Student: The target is a putative pyridoxamine 5'-phosphate oxidase domain-containing protein from Enterococcus.

Target sequence: MNTYETMHKLIQISQTFLISTIDVRGFPTTIVVSPPLQRDGIQMMTFYLNGNGESVENIIRDGKGSVCCYREKSYQSLSLKGKFSIRPFSEEDRALLNQYQLKLDHEEPVTVVFETMIAKVHAEGRTVNLVL

Starting nanobody, numbered sequentially: QVQLVESGGGLVQAGDSLTLSCAASGRTSEIFAMGWFRQHPGKEREFVASIILVNRKTYYADSVKGRFTISRDDVKNMVYLQMNSLKPEDTAVYYCAALESIRGANWRGRVDYWGQGTQVTVSS

Folding the sequences together gives this model.
């Protein structure tokens, strides 16, 4: 399985994702989020977030951040560096919510868009970095 | 498409107050943030104030903080700029602005929609 296939598979099977944003003091804020609503490979993905959360405030200030997922059993991980942006939560986005996301029922939902600049994958004891 | 129409500009005396309004029409569900910029003669447009529509969080330029207040009417898709304690330095064309998405705090150069502008003149 090539590097891109490994990254795609990790995203596909992951039930939870970690996103990191930069707080007002320059420290990372990391939260656990549900899987992306939509994506274009590893290049772009969208997330369902609460508009009143700290991560949204951080992104409004500075869009730099990261997305991470991993598979414990195989010691595989993917770390993406890139930029977040935020747009209104649409009816199309709402139609993509899974059962867990429906139960979250964010009162002021937003769609957070991540565009990958650098990908780092660890698999089979090796690490590969890709610039997009 | 989104269309923005400003109103409320005019001539006032230093120390007076003035309220600008911006009406948004068209595909307004795609707008994440609205705000105001102003342009002094011979200069580039500068940021004045903005409001995030979903959570009403507001941001201000240092030069207007404490004197200007941005607000939103949920029902009418209206955004207001209340300008108090006006100074001659506030004389400018004021533009309503809208963004479909936001990436970082800096609005400069990333505005998706502009209004036509409304003149505010503050005499001594």
């Amino acid at each position: 399985m090539n590097t891109y296939e490994t990254m795609h598979k990790l995203i596909q099977i992951s039930q939870t994702f970690l996103i990191s944003t930069i707080d007002v003091r320059g420290f990372p804020t990391t939260i656990v989020v549900s899987p992306p609503l939509q994506r274009d490979g590893i290049q772009m993905m969208t997330f369902y977030l609460n508009g009143n959360g700290e991560s949204v405030e951080n992104i409004i200030r500075d869009g730099k951040g990261s997305v991470c997922c991993y598979r414990e059993k195989s010691y595989q991980s993917l770390s993406l560096k890139g930029k977040f942006s935020i747009r209104p939560f649409s009816e199309e986005d709402r139609a993509l919510l899974n059962q867990y996301q429906l139960k979250l029922d964010h009162e002021e939902p937003v769609t957070v868009v991540f565009e990958t600049m650098i990908a780092k994958v660890h698999a089979e004891g090796r690490t590969v970095n890709l610039v997009l | 498409q989104v269309q923005l129409v400003e109103s409320g500009g005019g001539l006032v005396q230093a120390g007076d107050s003035l309220t600008l309004s911006c009406a948004a029409s068209g595909r307004t569900s795609e707008i994440f943030a609205m705000g105001w910029f102003r342009q002094h003669p011979g200069k580039e447009r500068e940021f004045v104030a903005s409001i995030i529509l979903v959570n009403r969080k507001t941001y201000y330029a240092d030069s207007v903080k404490g004197r200007f207040t941005i607000s939103r009417d949920d029902v009418k898709n209206m955004v207001y700029l209340q300008m108090n304690s006006l100074k001659p330095e506030d004389t400018a064309v004021y533009y309503c602005a809208a963004l479909e998405s936001i990436r970082g705090a800096n609005w400069r150069g990333r505005v998706d929609y502009w209004g036509q502008g409304t003149q505010v003149t503050v005499s001594s």

All structures and binding outcomes here are computed predictions, not measurements.

What happens in the first trial, Y59V in the binder's CDR2?

Tutor: Tyr59 only grazes the target's helical Ile60. Valine is predicted to weaken binding, so tyrosine stays. The variant has no reliable pose, but valine may be too short to reach the helix.

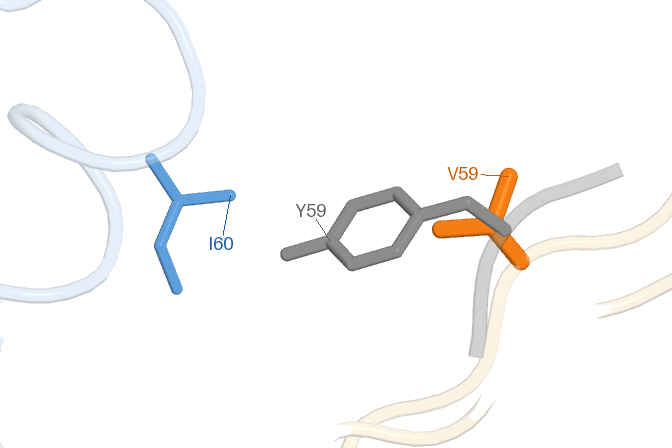
Y59V beside target Ile60, with the old side chain gray, the new one orange and target residues blue. These views use one predicted model apiece and draw its polar contacts as dashes; only those that persist from model to model count as bonds in the text.

Student: What about E30S, in CDR1?

Tutor: Glu30 lies at the edge of the interface, brushing target Pro88. Predicted affinity increases, and E30S enters the parent sequence. Serine touches Pro88 just as lightly, so the contacts don't explain the gain.

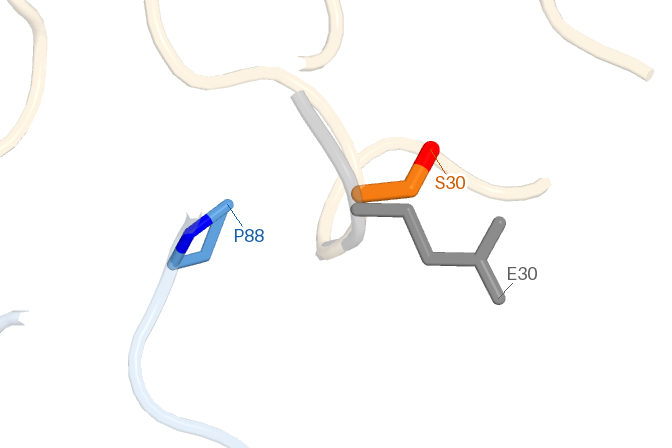
E30S beside target Pro88.

Student: How does I102V in CDR3 fare?

Tutor: Ile102 rests against target Ile60 and forms a backbone-to-backbone hydrogen bond with target Ile86. Predicted affinity is about the same, so the substitution is not adopted. Valine keeps both interactions, suggesting that isoleucine's extra carbon adds little.

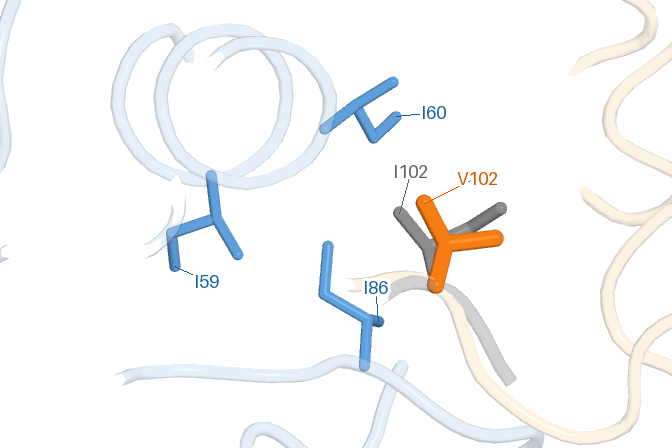
I102V with target Ile59, Ile60 and Ile86.

Student: And V54R, in CDR2?

Tutor: Val54 sits against Glu108 in a target loop. Arginine is expected to reduce affinity sharply, and the model cannot place the variant with confidence. Although arginine can pair with glutamate, its long side chain may not fit where the compact valine does.

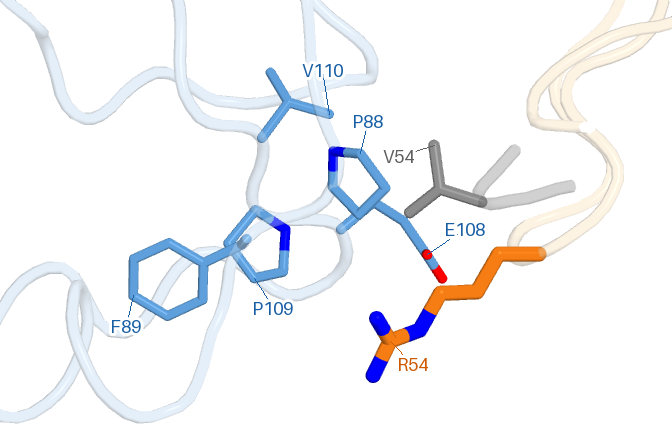
V54R with target Pro88, Phe89, Glu108, Pro109 and Val110.

Student: What does F32W do in CDR1?

Tutor: Phe32 lies against the target's Ile86, Arg87 and Pro88, where a strand runs into a loop. With tryptophan, the design is far less likely to bind, by the model. No dependable pose emerges, perhaps because the larger ring system crowds this patch.

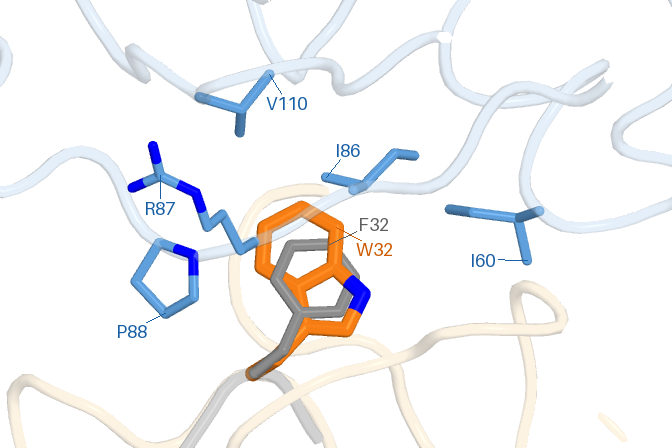
F32W with target Ile60, Ile86, Arg87, Pro88 and Val110.

Student: What comes of R103S, in CDR3?

Tutor: Arg103 leans on Ser85 in a target strand. The substitution is predicted to strengthen binding and joins E30S in the parent sequence. Ser103 keeps that contact and adds a hydrogen bond to the backbone of target Phe84.

Elsewhere, binder Phe32 picks up target Val110 and binder Gly104 makes a backbone hydrogen bond with target Ile59, while binder Ser101 loses its packing against target Arg87. The small hydroxyl side chain probably helps seat the loop along the strand.

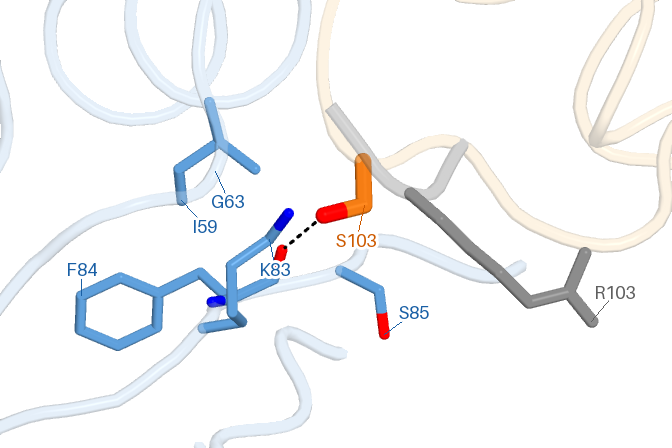
R103S with target Ile59, Gly63, Lys83, Phe84 and Ser85.

Student: How does Y59I compare with this parent sequence?

Tutor: Tyr59 now hydrogen-bonds to target Glu57 and presses against target Ile60. Predicted affinity decreases. Ile59 of the binder makes no lasting target contact, although binder Ala105 gains a backbone hydrogen bond with Ile60. Like valine, isoleucine lacks the reach and the hydroxyl that seem useful here.

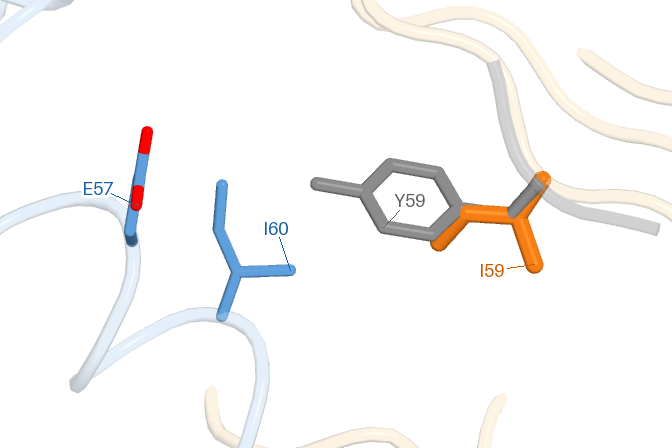
Y59I with target Glu57 and Ile60.

Student: What about V54K?

Tutor: Val54 still rests on target Glu108. Lysine is predicted to weaken binding greatly and leaves no trustworthy pose. Taken with arginine, this suggests that long, positive side chains suit the position poorly, despite the acidic neighbor.

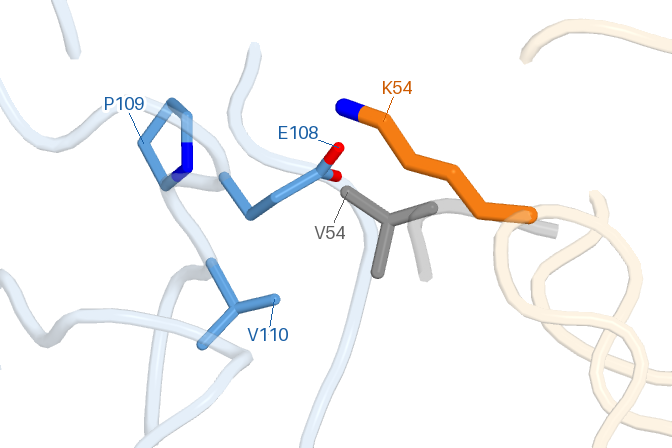
V54K with target Glu108, Pro109 and Val110.

Student: And I31T, in CDR1?

Tutor: Ile31 makes only glancing contact with target Pro88. Predicted affinity decreases steeply. Threonine keeps that light touch, binder Ser101 regains target Arg87, and binder Gly104 and Ala105 add backbone hydrogen bonds with target Ile60. These contacts don't account for the loss; isoleucine may help shape CDR1 itself.

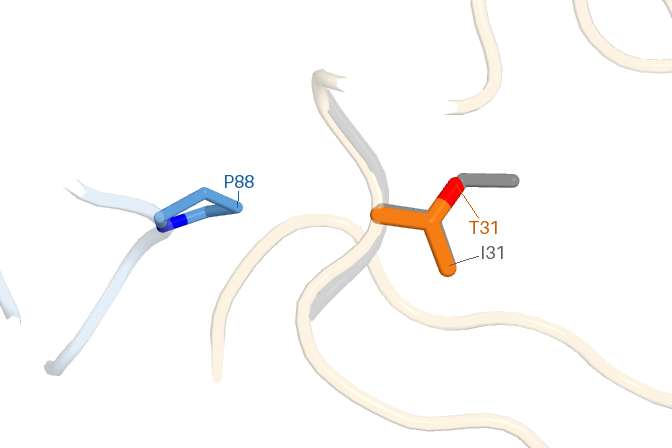
I31T beside target Pro88.

Student: What if the substitution is I31L?

Tutor: It replaces the same isoleucine at the fringe of target Pro88, and is expected to reduce affinity, though less than threonine. Leucine also skims Pro88, while binder Phe32 trades target Val110 for target Ile60. Both hydrophobicity and branching at position 31 may matter for placing the neighboring ring.

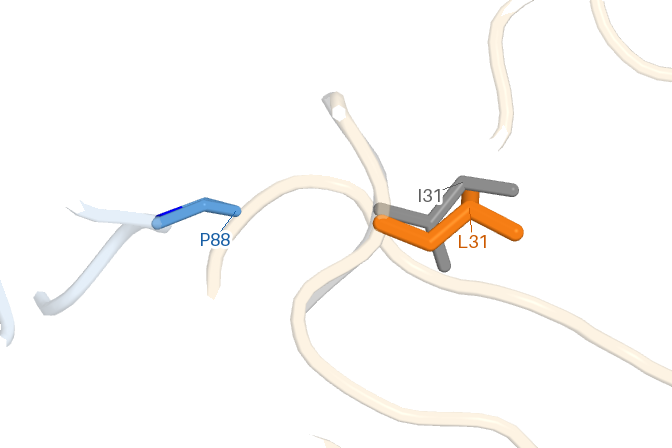
I31L beside target Pro88.

Student: How does S103V turn out?

Tutor: Ser103 contacts target Ser85 and hydrogen-bonds to the backbone of target Phe84. By the model, valine makes binding much less likely. It keeps the Ser85 contact but loses the hydrogen bond, while binder Val54 gains target Val110. Since valine is also fairly small, the missing hydroxyl is a likely cause.

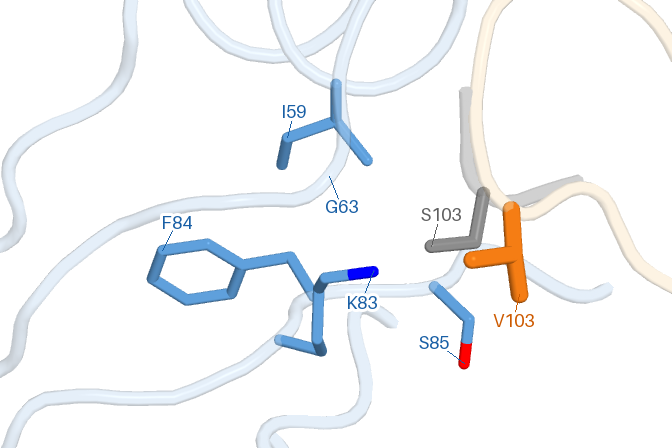
S103V with target Ile59, Gly63, Lys83, Phe84 and Ser85.

Student: And next door, G104V?

Tutor: Gly104 shares a backbone hydrogen bond with target Ile59. A large decrease in predicted affinity follows, with no convincing pose. Glycine permits tight turns and close backbone approaches, either of which a branched side chain could obstruct.

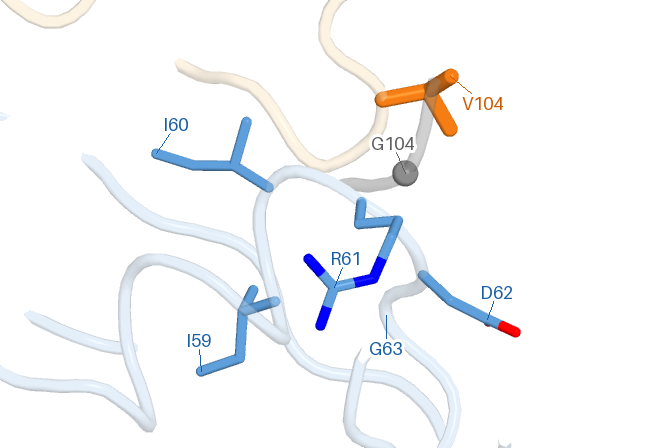
G104V with target Ile59, Ile60, Arg61, Asp62 and Gly63.

Student: What does I102V do in the current parent sequence?

Tutor: Ile102 still meets target Ile60 with its side chain and target Ile86 with its backbone. This time valine is expected to enhance affinity, and it is carried forward. Both interactions persist, and target Ile60 gains a backbone hydrogen bond with binder Gly104 and packing from binder Trp107.

Only R103S separates this trial from the earlier I102V, so the benefit appears to depend on it. The shorter side chain may let the serine-anchored loop settle closer.

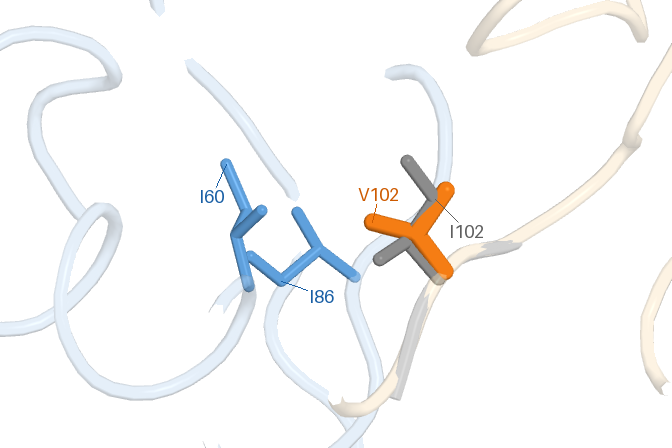
I102V with target Ile60 and Ile86.

Student: What is the effect of F32L?

Tutor: Phe32 spans the target's Ile86, Arg87, Pro88 and Val110. Leucine is predicted to weaken binding. It loses Val110 while holding the rest, so it seems hydrophobic enough but too small to cover the patch.

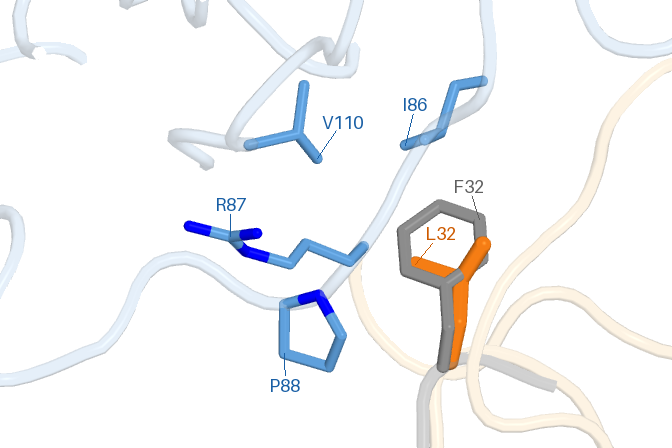
F32L with target Ile86, Arg87, Pro88 and Val110.

Student: How about V102T?

Tutor: Val102 nestles against target Ile60, with its backbone bonded to that of target Ile86. Predicted affinity decreases sharply, and the variant's placement is uncertain. Threonine has nearly valine's shape, so the likely cost is putting a polar hydroxyl against a hydrophobic surface.

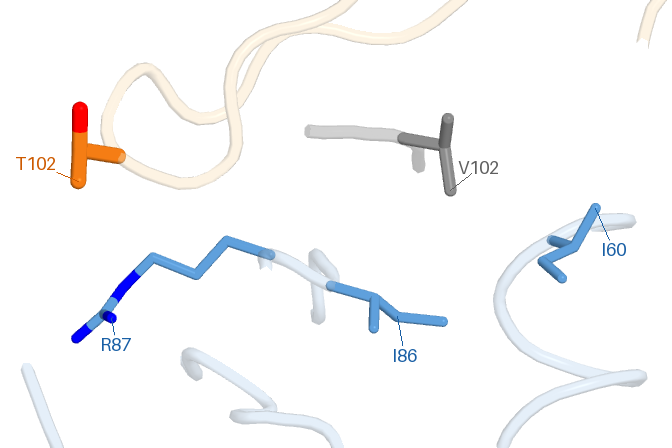
V102T laid onto the parent sequence's pose, with target Ile60, Ile86 and Arg87.

Student: What happens with F32G?

Tutor: The Phe32 ring covers target Ile86, Arg87, Pro88 and Val110. Removing it is expected to reduce affinity greatly. Glycine retains only a faint contact with Pro88. Binder Val54 shifts from target Glu108 to Val110, binder Asn55 loses its hydrogen bond to the backbone of target Gly51, and binder Trp107 leaves target Ile60. The ring apparently helps position the other loops too.

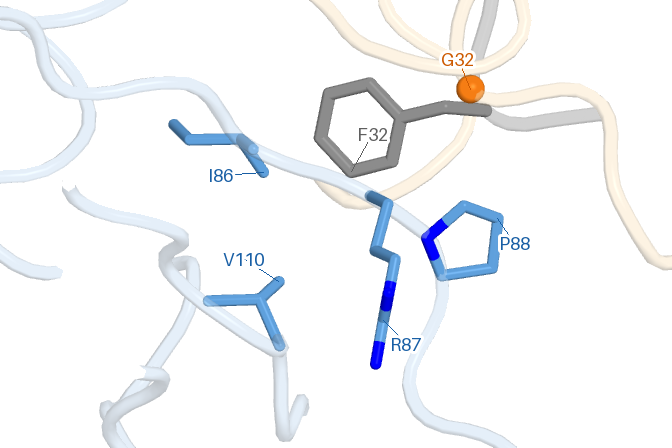
F32G with target Ile86, Arg87, Pro88 and Val110.

Student: And S101I, in CDR3?

Tutor: Ser101 lightly touches target Ile86 and Arg87. The variant is far less likely to bind, by the model. Isoleucine merely brushes those residues and target Ser85, while binder Trp107 loses target Ile60. The added bulk may displace CDR3 without providing useful packing.

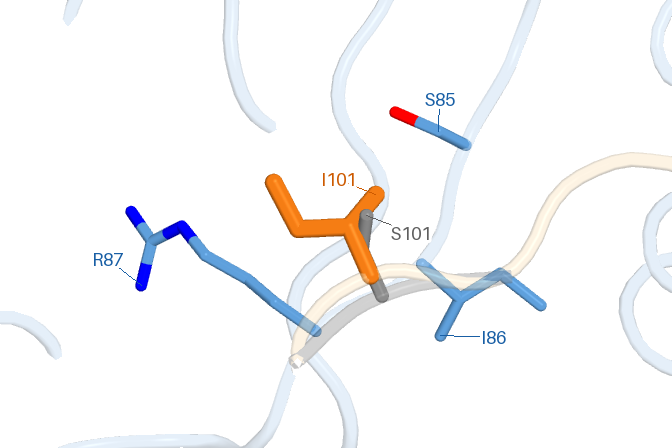
S101I with target Ser85, Ile86 and Arg87.

Student: Which design comes out best overall?

Tutor: The one carrying E30S/I102V/R103S. Its predicted affinity is far higher than the starting nanobody's, and its interface is modelled with confidence.

Final sequence: QVQLVESGGGLVQAGDSLTLSCAASGRTSSIFAMGWFRQHPGKEREFVASIILVNRKTYYADSVKGRFTISRDDVKNMVYLQMNSLKPEDTAVYYCAALESVSGANWRGRVDYWGQGTQVTVSS

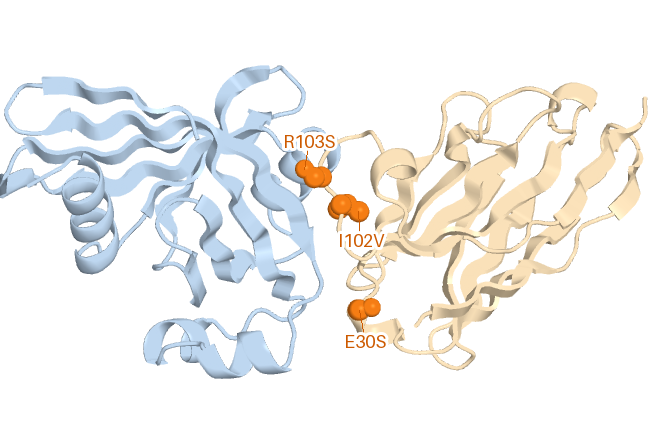
The final complex, with the target pale blue, the binder pale orange and the side chains of E30S/I102V/R103S as orange spheres.

Student: So what does this target want from a binder?

Tutor: The predictions favor a CDR3 of small residues lying close to the target's helix and strand. Its backbone hydrogen-bonds to the target's, pairing binder Val102 with Ile86, binder Gly104 with Ile59 and Ile60, and binder Ala105 with Arg61. They favor a compact hydrophobic side chain at 102 for target Ile60, serine at 103 for the backbone of target Phe84, glycine at 104 and a small residue at 101.

In CDR1, phenylalanine at 32 best fits the patch from target Ile86 to Pro88, plus Val110. Isoleucine at 31 and serine at 30 are preferred, although their direct contacts don't show why. In CDR2, the preferences are compact Val54 against target Glu108 and Tyr59 reaching target Glu57 and Ile60. The final model also has binder Lys57 in a salt bridge with Glu57, binder Ile52 and Trp107 against Ile60, and binder Asn55 bonded to target Gly51, though no trial varies those positions.

The predictions argue against long, positive side chains at binder position 54, shorter aliphatic ones at 59, threonine at 31 or 102, and branched hydrophobic ones at 101, 103 or 104. They also disfavor enlarging or shrinking Phe32.